A methionine on one helix of the target, a DUF2017 domain-containing protein from Ereboglobus, is touched by all three loops of the starting nanobody. Hydrophobic residues surround it, with charged ones farther out. Every structure and outcome here is computed, and none is measured.

Target: MSRIEITLSLKIVAPLLDLLKATADELKTQLAVQLHPPANGDDAEMDEMWRDSLLSTQNEGVGVLLALFDGNFFETGVVTINAAESMQIIRACTALRLQMRLRQLADIPDETLEQGIGDFDALQPAARRALMAYMFLATLQELIIRHFEP

Starting nanobody: QVQLVESGGGLVQAGGSLRLSCAASGFNPITAEMGWYRQAPGKEREFVAAIIWILEITYYADSVKGRFTISRDNAKNTVYLQMNSLKPEDTAVYYCAVRRSSFVRMGRGYLYWGQGTQVTVSS

The two are predicted to dock like this:
């Protein structure tokens, strides 16, 4: 199979897109995954070129993810994910989720996320929206993995 | 303990419609993935449709796309399968299923099953 179609609730997902876009804007100048530059010497120019390359790769993937929410999505709620884009989308979801962990979800312990939140309605509205966006991205990753796993 | 009770099955003419219901209890559905599977005589149980409860993300087997709709009622802890344009090939026992997940990892829990409800589509 070369693609998957997923039907999303426009009512639920459309409000999350503002947060996804804001997080993507933050990632234009920040690597979500910290990587160590190649060793040897104090070469600031080489380190900057290496970082710029990683940022470009990260943000190309984020662009592919955001492109899923096109006119067809707003008309029908349907997004289509091609096998060729799948790894870029998975990595973009990871980048956005890591950035959300640093920002809107910074005060929620990892254990609470893993075990579930017993009082979801008691969270501040911004935290609830961020958690919904975080779960949305995790769900996309899992559906891609399930669909293309042999 | 998780409990799933299906209802709404029956006998229907080809081209007709049925609505299946699955009442759920014994778990917090907030991160649950709920769905429908079916098993025809002599065949393996196959996926039909699923919904991610809190997000209302739905997906379907190719054989039912455009004909079947999965939905939920949050107040009743109930999942529905609206089956339209039914064909004899849709004849099967339909099972409600649930998989509990977390906000970090979706789809990692075991499937819990209901008893099943028979759907028979005559030609």
């Amino acid at each position: 199979m070369s693609r998957i179609e997923i039907t999303l609730s426009l009512k639920i997902v459309a409000p999350l897109l503002d947060l996804l876009k804001a997080t993507a804007d933050e990632l234009k100048t920040q690597l979500a995954v910290q990587l160590h530059p190649p060793a040897n010497g104090d070469d600031a120019e080489m380190d900057e070129m290496w970082r710029d390359s990683l940022l470009s790769t990260q943000n190309e993937g984020v662009g592919v993810l955001l492109a899923l929410f096109d006119g067809n999505f707003f008309e029908t709620g349907v997004v289509t994910i091609n096998a060729a884009e799948s790894m870029q989308i998975i990595r973009a979801c990871t980048a956005l989720r890591l950035q959300m962990r640093l920002r809107q979800l910074a005060d929620i312990p990892d254990e609470t996320l893993e075990q579930g939140i017993g009082d979801f309605d008691a969270l501040q509205p911004a935290a609830r929206r961020a958690l919904m966006a975080y779960m949305f991205l995790a769900t996309l990753q899992e559906l891609i993995i399930r669909h293309f796993e042999p | 303990q998780v409990q799933l009770v299906e209802s709404g099955g029956g006998l229907v003419q080809a081209g007709g419609s049925l609505r299946l219901s699955c009442a759920a209890s014994g778990f917090n559905p907030i991160t649950a993935e709920m769905g429908w599977y079916r098993q025809a005589p002599g065949k393996e149980r196959e996926f039909v449709a699923a919904i991610i409860w809190i997000l209302e993300i739905t997906y379907y087997a190719d054989s039912v796309k455009g004909r079947f709709t999965i939905s939920r009622d949050n107040a009743k802890n109930t999942v529905y399968l609206q089956m339209n344009s039914l064909k004899p090939e849709d004849t099967a026992v339909y099972y409600c299923a649930v998989r509990r997940s977390s906000f970090v990892r979706m789809g990692r829990g075991y499937l819990y099953w209901g008893q099943g409800t028979q759907v028979t589509v005559s030609s």

Numbering is sequential along each chain, not an antibody scheme, and that methionine is target Met135. Each candidate carries mutations of the parent, the best nanobody so far.

## Candidate 1: position 103

The mutation is phenylalanine 103 to glutamate, in CDR3. The phenylalanine lies against target Leu113, Gly116, Ile117, Phe120, Leu131 and Met135, and shares a backbone hydrogen bond with Leu113. Predicted binding is weaker, so the parent stays. Glutamate only grazes target Glu114 and Gln115, probably because its charge suits neither the hydrophobic pocket nor the acidic rim.

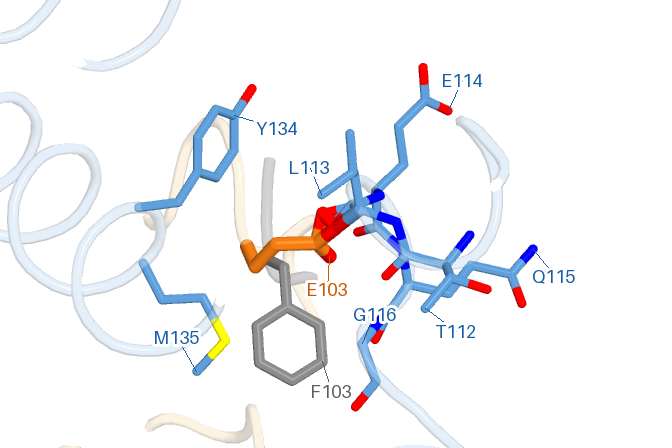
Phenylalanine 103 to glutamate near target Leu113, Glu114 and Met135, with the old side chain gray, the new orange and target residues blue. Each close-up shows one of several predicted models, with close polar atoms joined by dashes; the text counts only contacts that most of the models share.

## Candidate 2: positions 103 and 104

Phenylalanine 103 to proline, in the same pocket, comes with valine 104 to isoleucine. The valine touches target Leu113 and Glu114, and its backbone bonds to Arg97. The pair is computed to be favorable and is carried forward. Proline retains target Leu113, Ile117, Leu131 and Met135, while binder Ile104 takes over the backbone bond to Leu113 and binder Ser102 gains a bond to Glu114. Proline may stiffen the loop in a useful shape, though neither mutation is tested alone.

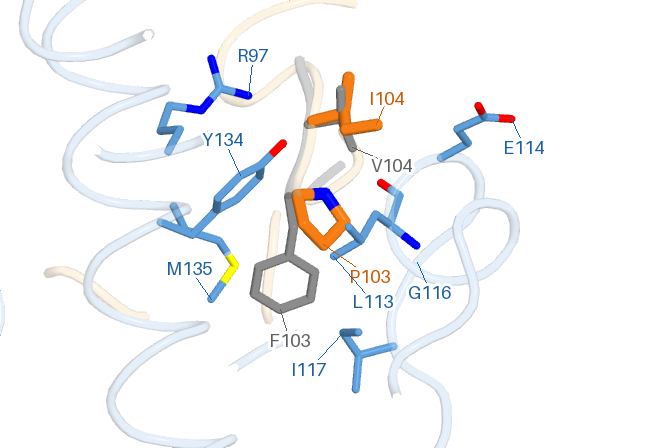
Phenylalanine 103 to proline and valine 104 to isoleucine, with target Arg97, Leu113 and Met135.

## Candidate 3: positions 58 and 103

Threonine 58 to asparagine, in CDR2, joins proline 103 to methionine in the pocket. The threonine's backbone pairs with the target strand at Thr7. Predicted affinity is lower. Methionine fills the pocket and reclaims the Leu113 bond from binder Ile104, but binder Ser102 loses its bond and asparagine scarcely reaches Thr7. Either the rearranged loop or the lost strand pairing could be responsible.

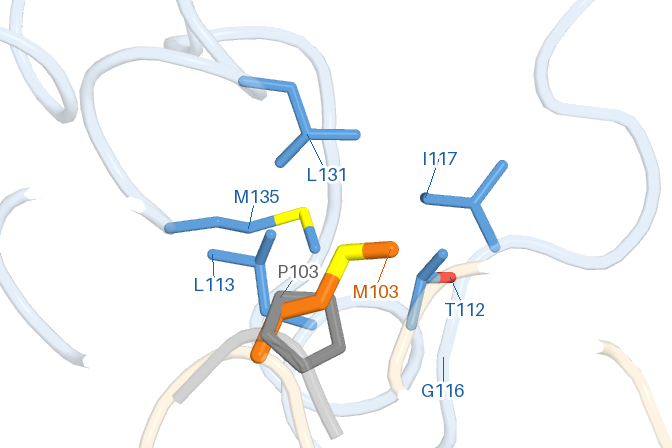
Proline 103 to methionine among target Leu113, Ile117, Leu131 and Met135.

## Candidate 4: positions 52 and 108

Isoleucine 52 to glutamine and arginine 108 to tyrosine replace residues resting on target Thr139 and Glu142, respectively. Predicted binding is much weaker. Both replacements keep only a glancing contact, and binder Asn28 and Pro103 lose hold of target Ile117. A polar group may be poorly tolerated at 52, but the two effects cannot be separated.

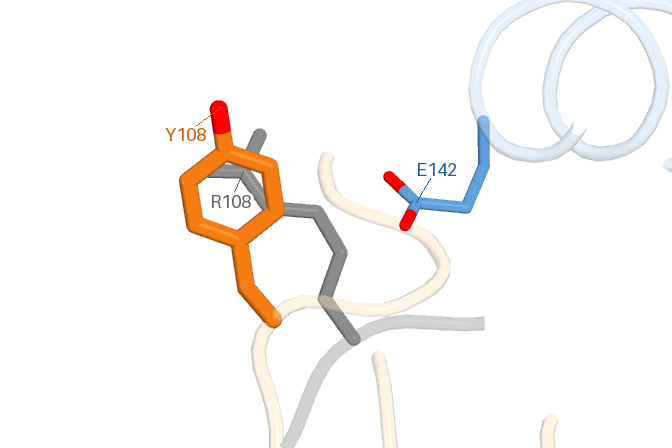
Arginine 108 to tyrosine beside target Glu142.

## Candidate 5: positions 30, 54 and 99

The mutations are isoleucine 30 to valine, isoleucine 54 to leucine and arginine 99 to histidine. Both isoleucines touch target Phe120, the second also Met132, and the arginine sits near target Arg146. The combination is computed to be strongly unfavorable. The hydrophobic contacts survive and a like-charge pairing disappears, so local contacts do not explain this. The cost may lie in backbone bonds lost at binder Ile104 and Gly107.

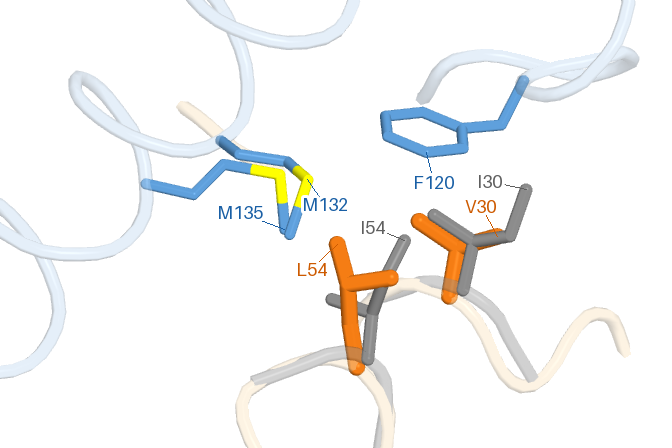
Isoleucine 54 to leucine and isoleucine 30 to valine, with target Phe120, Met132 and Met135.

## Candidate 6: positions 106 and 107

Methionine 106 to glycine is paired with glycine 107 to asparagine. The methionine covers target Met135, Ala138 and Thr139, and the original glycine's backbone bonds to target Arg146. Predicted affinity is far lower. Those contacts vanish, leaving asparagine against target Glu142 and the new glycine hardly touching it. Uncovering the helix is plausibly part of the cost.

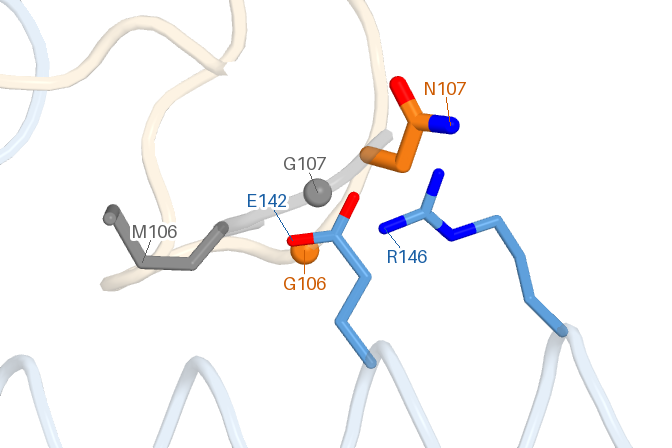
Methionine 106 to glycine and glycine 107 to asparagine near target Glu142 and Arg146, with the old binder laid onto the new pose.

## Candidate 7: position 107

Glycine 107 to alanine alters only the residue whose backbone bonds to target Arg146. One added methyl group makes predicted binding much weaker. Alanine skims target Glu142 and Arg146 without that bond, and contacts with target Ile117 and Gln115 are lost elsewhere. The loop probably needs glycine's small size or backbone freedom.

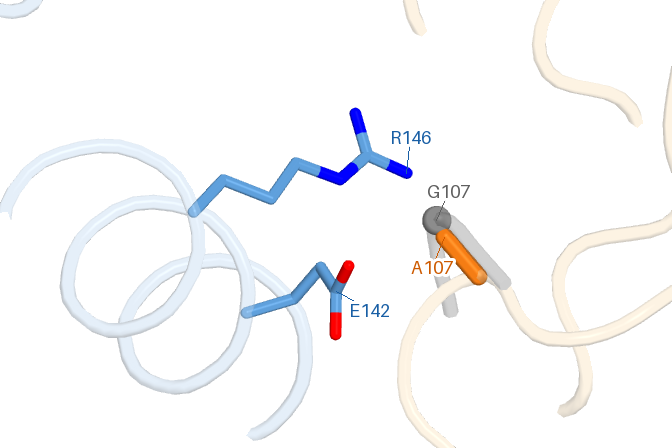
Glycine 107 to alanine beside target Glu142 and Arg146.

## Candidate 8: position 57

Isoleucine 57 to methionine changes a CDR2 residue lodged against target Leu8, Phe136 and Thr139. Predicted affinity is higher, and this candidate replaces candidate 2 as the parent. Methionine keeps those partners and adds target Ile6, Leu140 and Leu143. Its longer, unbranched chain seems to reach farther between strand and helix.

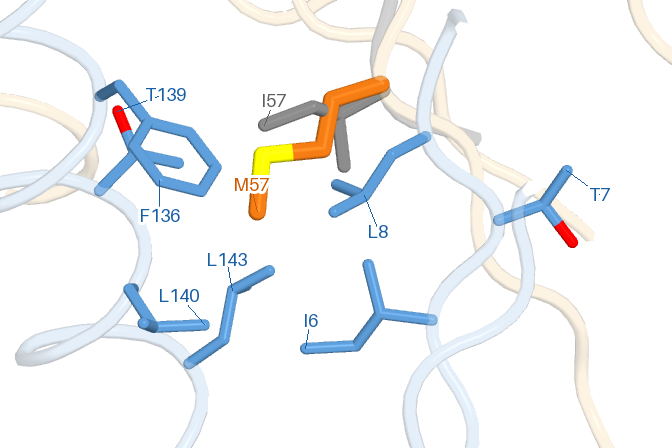
Isoleucine 57 to methionine among target Ile6, Leu8, Phe136, Leu140 and Leu143.

## Candidate 9: positions 54, 55 and 99

This candidate combines isoleucine 54 to valine, leucine 55 to threonine and arginine 99 to serine. The isoleucine and leucine touch target Met132, the leucine also Phe136, and the arginine neighbors target Arg146. Predicted binding is far weaker. No reliable pose emerges, so new contacts cannot be read. Reduced hydrophobic bulk may matter, as may losing binder Arg99, which candidate 5 also replaces.

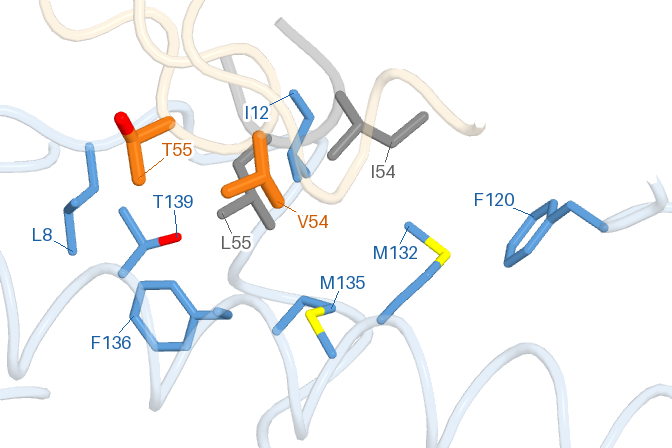
Leucine 55 to threonine and isoleucine 54 to valine, with target Phe120, Met132 and Phe136.

## Candidate 10: position 108

Arginine 108 to serine shortens a side chain that leans on target Glu142. Predicted affinity is essentially unchanged, and the parent stays. Serine finds no lasting partner, suggesting that the arginine's contact contributes little.

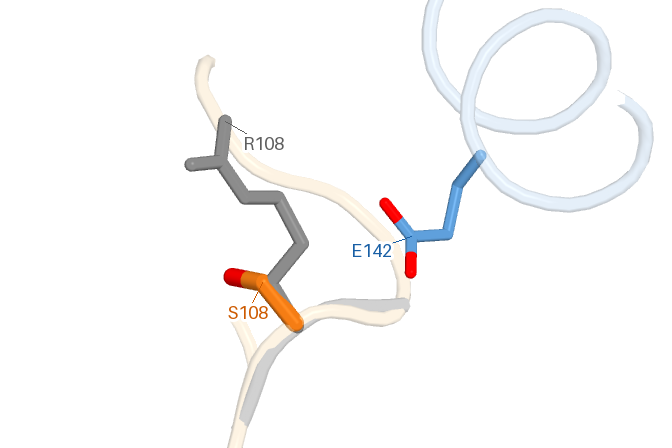
Arginine 108 to serine, with target Glu142.

## Candidate 11: position 30

Isoleucine 30 to leucine reshapes a CDR1 contact with target Phe120 and Met135. The mutation is computed to be about neutral and is not kept. Leucine holds both partners and adds target Ile117, so these similar hydrophobic side chains appear interchangeable here.

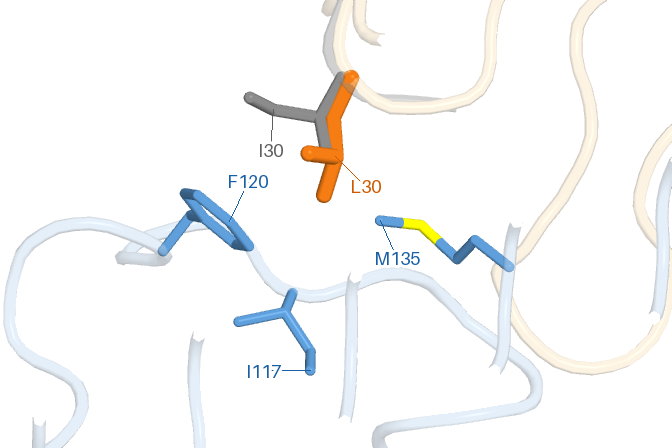
Isoleucine 30 to leucine near target Ile117, Phe120 and Met135.

## Candidate 12: positions 29, 104 and 108

Proline 29 to phenylalanine, isoleucine 104 to arginine and arginine 108 to serine come together. The proline has no stable contact, and the old arginine touches target Glu142. The isoleucine lies on target Leu113 and Glu114, with backbone bonds to Arg97 and Leu113. Predicted binding is stronger, and all three mutations enter the parent.

Binder Arg104 preserves the isoleucine's contacts and adds salt bridges to target Asp110 and Glu114, despite nearby target Arg101. The bridges are the likeliest reason, since binder Phe29 has no steady partner and Ser108 alone is neutral, but no candidate isolates them.

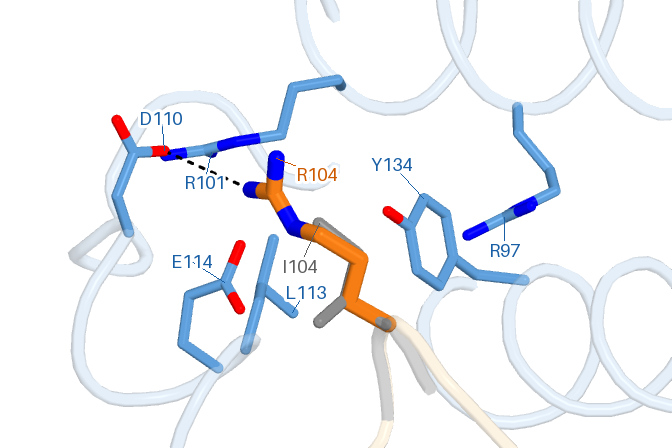
Isoleucine 104 to arginine among target Arg97, Arg101, Asp110 and Glu114.

## Candidate 13: positions 52 and 104

Isoleucine 52 to arginine alters the contact with target Thr139, and arginine 104 to lysine replaces the salt-bridging residue. The result is computed to be highly unfavorable. The pose shifts, lysine makes no persistent contact, and binder Ile30 leaves target Phe120 and Met135. Binder Arg52 pairs with target Glu142 but approaches target Arg146. Its bulk may displace the nanobody, or lysine may be unable to reproduce arginine's bridges.

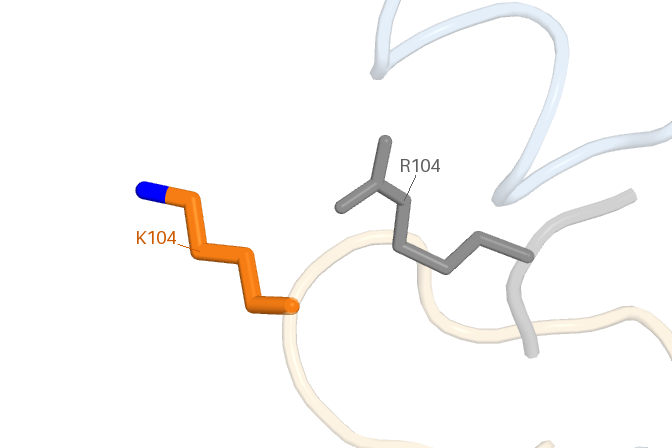
Arginine 104 to lysine, with the old binder laid onto the new pose and no target residue within drawing range.

## Candidate 14: positions 57, 104 and 107

The mutations are methionine 57 to isoleucine, arginine 104 to valine and glycine 107 to asparagine. On the target, the methionine now touches Ile6, Leu8, Phe136 and Thr139, the arginine bridges Asp110 and Glu114, and the glycine brushes Glu142 and Arg146. Predicted affinity is lower. Isoleucine keeps the same partners, and asparagine rests on Glu142 with a backbone bond to Arg146. Valine retains the backbone bonds but cannot form salt bridges, a likely cost, though losing glycine may also count.

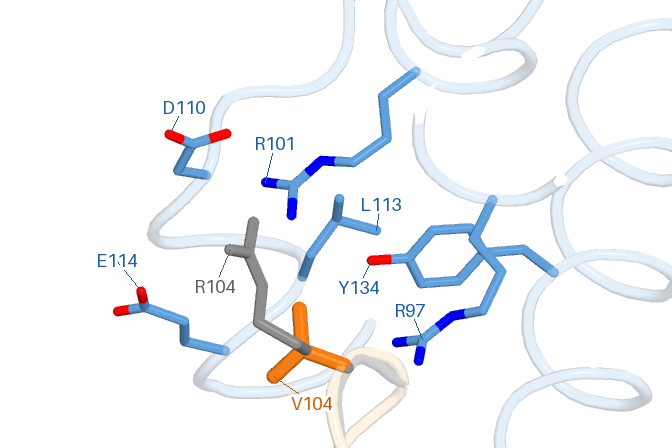
Arginine 104 to valine near target Arg97, Asp110, Leu113 and Glu114.

## Candidate 15: positions 103 and 107

Proline 103 to leucine accompanies glycine 107 to aspartate. The proline now sits against target Leu113, Gly116 and Met135, and the glycine near target Glu142 and Arg146. This pair gives much weaker predicted binding. Leucine keeps only Met135, and aspartate has no settled contact. Replacing both proline and glycine probably disturbs the loop's shape.

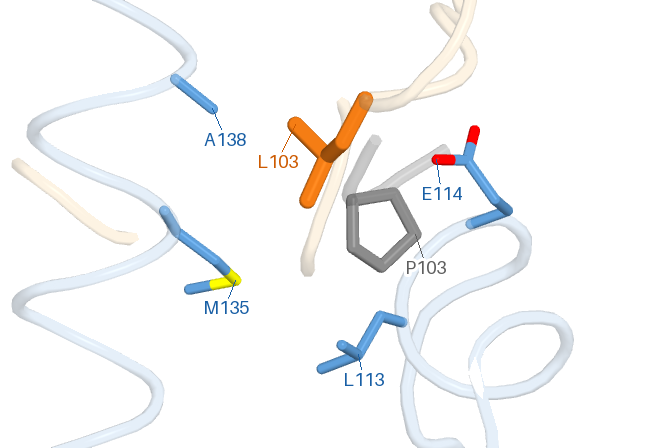
Proline 103 to leucine near target Leu113 and Met135, with the old binder laid onto the new pose.

## Candidate 16: positions 103 and 107 again

Proline 103 to threonine and glycine 107 to valine change the same pocket residue and the same neighbor of target Glu142. Predicted affinity is far lower. Threonine hydrogen-bonds to target Arg97 and Leu113 but packs only against Met135, while valine just reaches Glu142. The new bonds apparently cannot offset reduced packing and the loss of glycine.

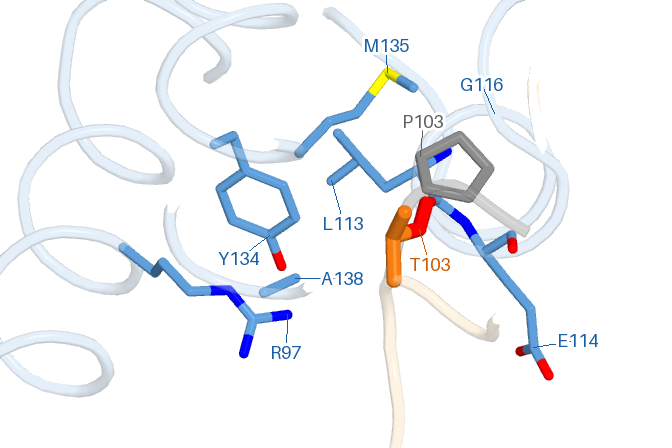
Proline 103 to threonine, with target Arg97, Leu113 and Met135.

## Candidate 17: positions 30, 103 and 106

Isoleucine 30 to serine, proline 103 to tyrosine and methionine 106 to isoleucine all replace residues touching target Met135. Their other target partners include Phe120, Leu113 and Ala138, respectively. The set is computed to be very unfavorable. Tyrosine fills the pocket extensively, but serine keeps only Phe120 and the new isoleucine only Ala138. Those losses, with fewer contacts at binder Ser102, may outweigh the filled pocket.

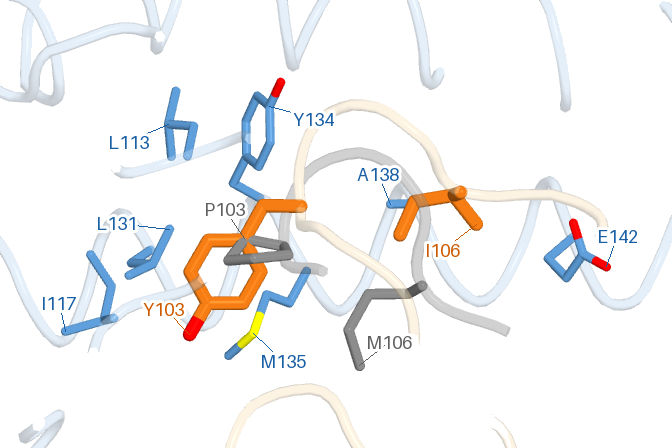
Proline 103 to tyrosine and methionine 106 to isoleucine, with target Leu113, Tyr134, Met135 and Ala138.

## What the target wants

Candidate 12 is the best design, with predicted binding far stronger than at the start. It differs from the starting nanobody by Phe29, Met57, Pro103, Arg104 and Ser108.

Final nanobody: QVQLVESGGGLVQAGGSLRLSCAASGFNFITAEMGWYRQAPGKEREFVAAIIWILEMTYYADSVKGRFTISRDNAKNTVYLQMNSLKPEDTAVYYCAVRRSSPRRMGSGYLYWGQGTQVTVSS

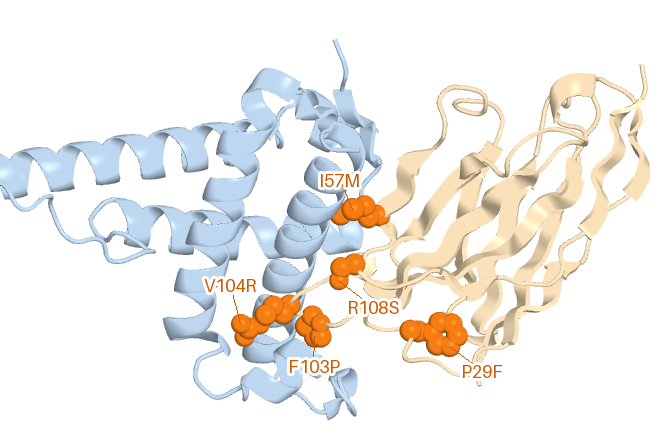
The final complex, with the target pale blue, the binder pale orange and side chains that differ from the start as orange spheres.

The predictions favor hydrophobic cover for target Phe120 and the helix around Met135, supplied by binder Ile52, Ile54, Leu55, Met106 and either isoleucine or leucine at 30. They favor a long, flexible methionine at binder position 57, beside the backbone pairing of binder Thr58 with target Thr7. At the edge, binder Glu33 and Tyr59 engage target Arg146, though neither is varied.

In CDR3, the favored combination is proline at 103 against target Leu113, arginine at 104 facing target Asp110 and Glu114, and glycine at 107. Position 108 can do without its charge.

The predictions argue most directly against glutamate at 103 and any side chain at 107. From combined mutations only, they also discourage polar or charged residues at 52, replacing Arg99, and trimming the hydrophobic cover. Extra contacts alone do not ensure higher predicted affinity, and appear to help when the loop's shape and backbone bonds are preserved.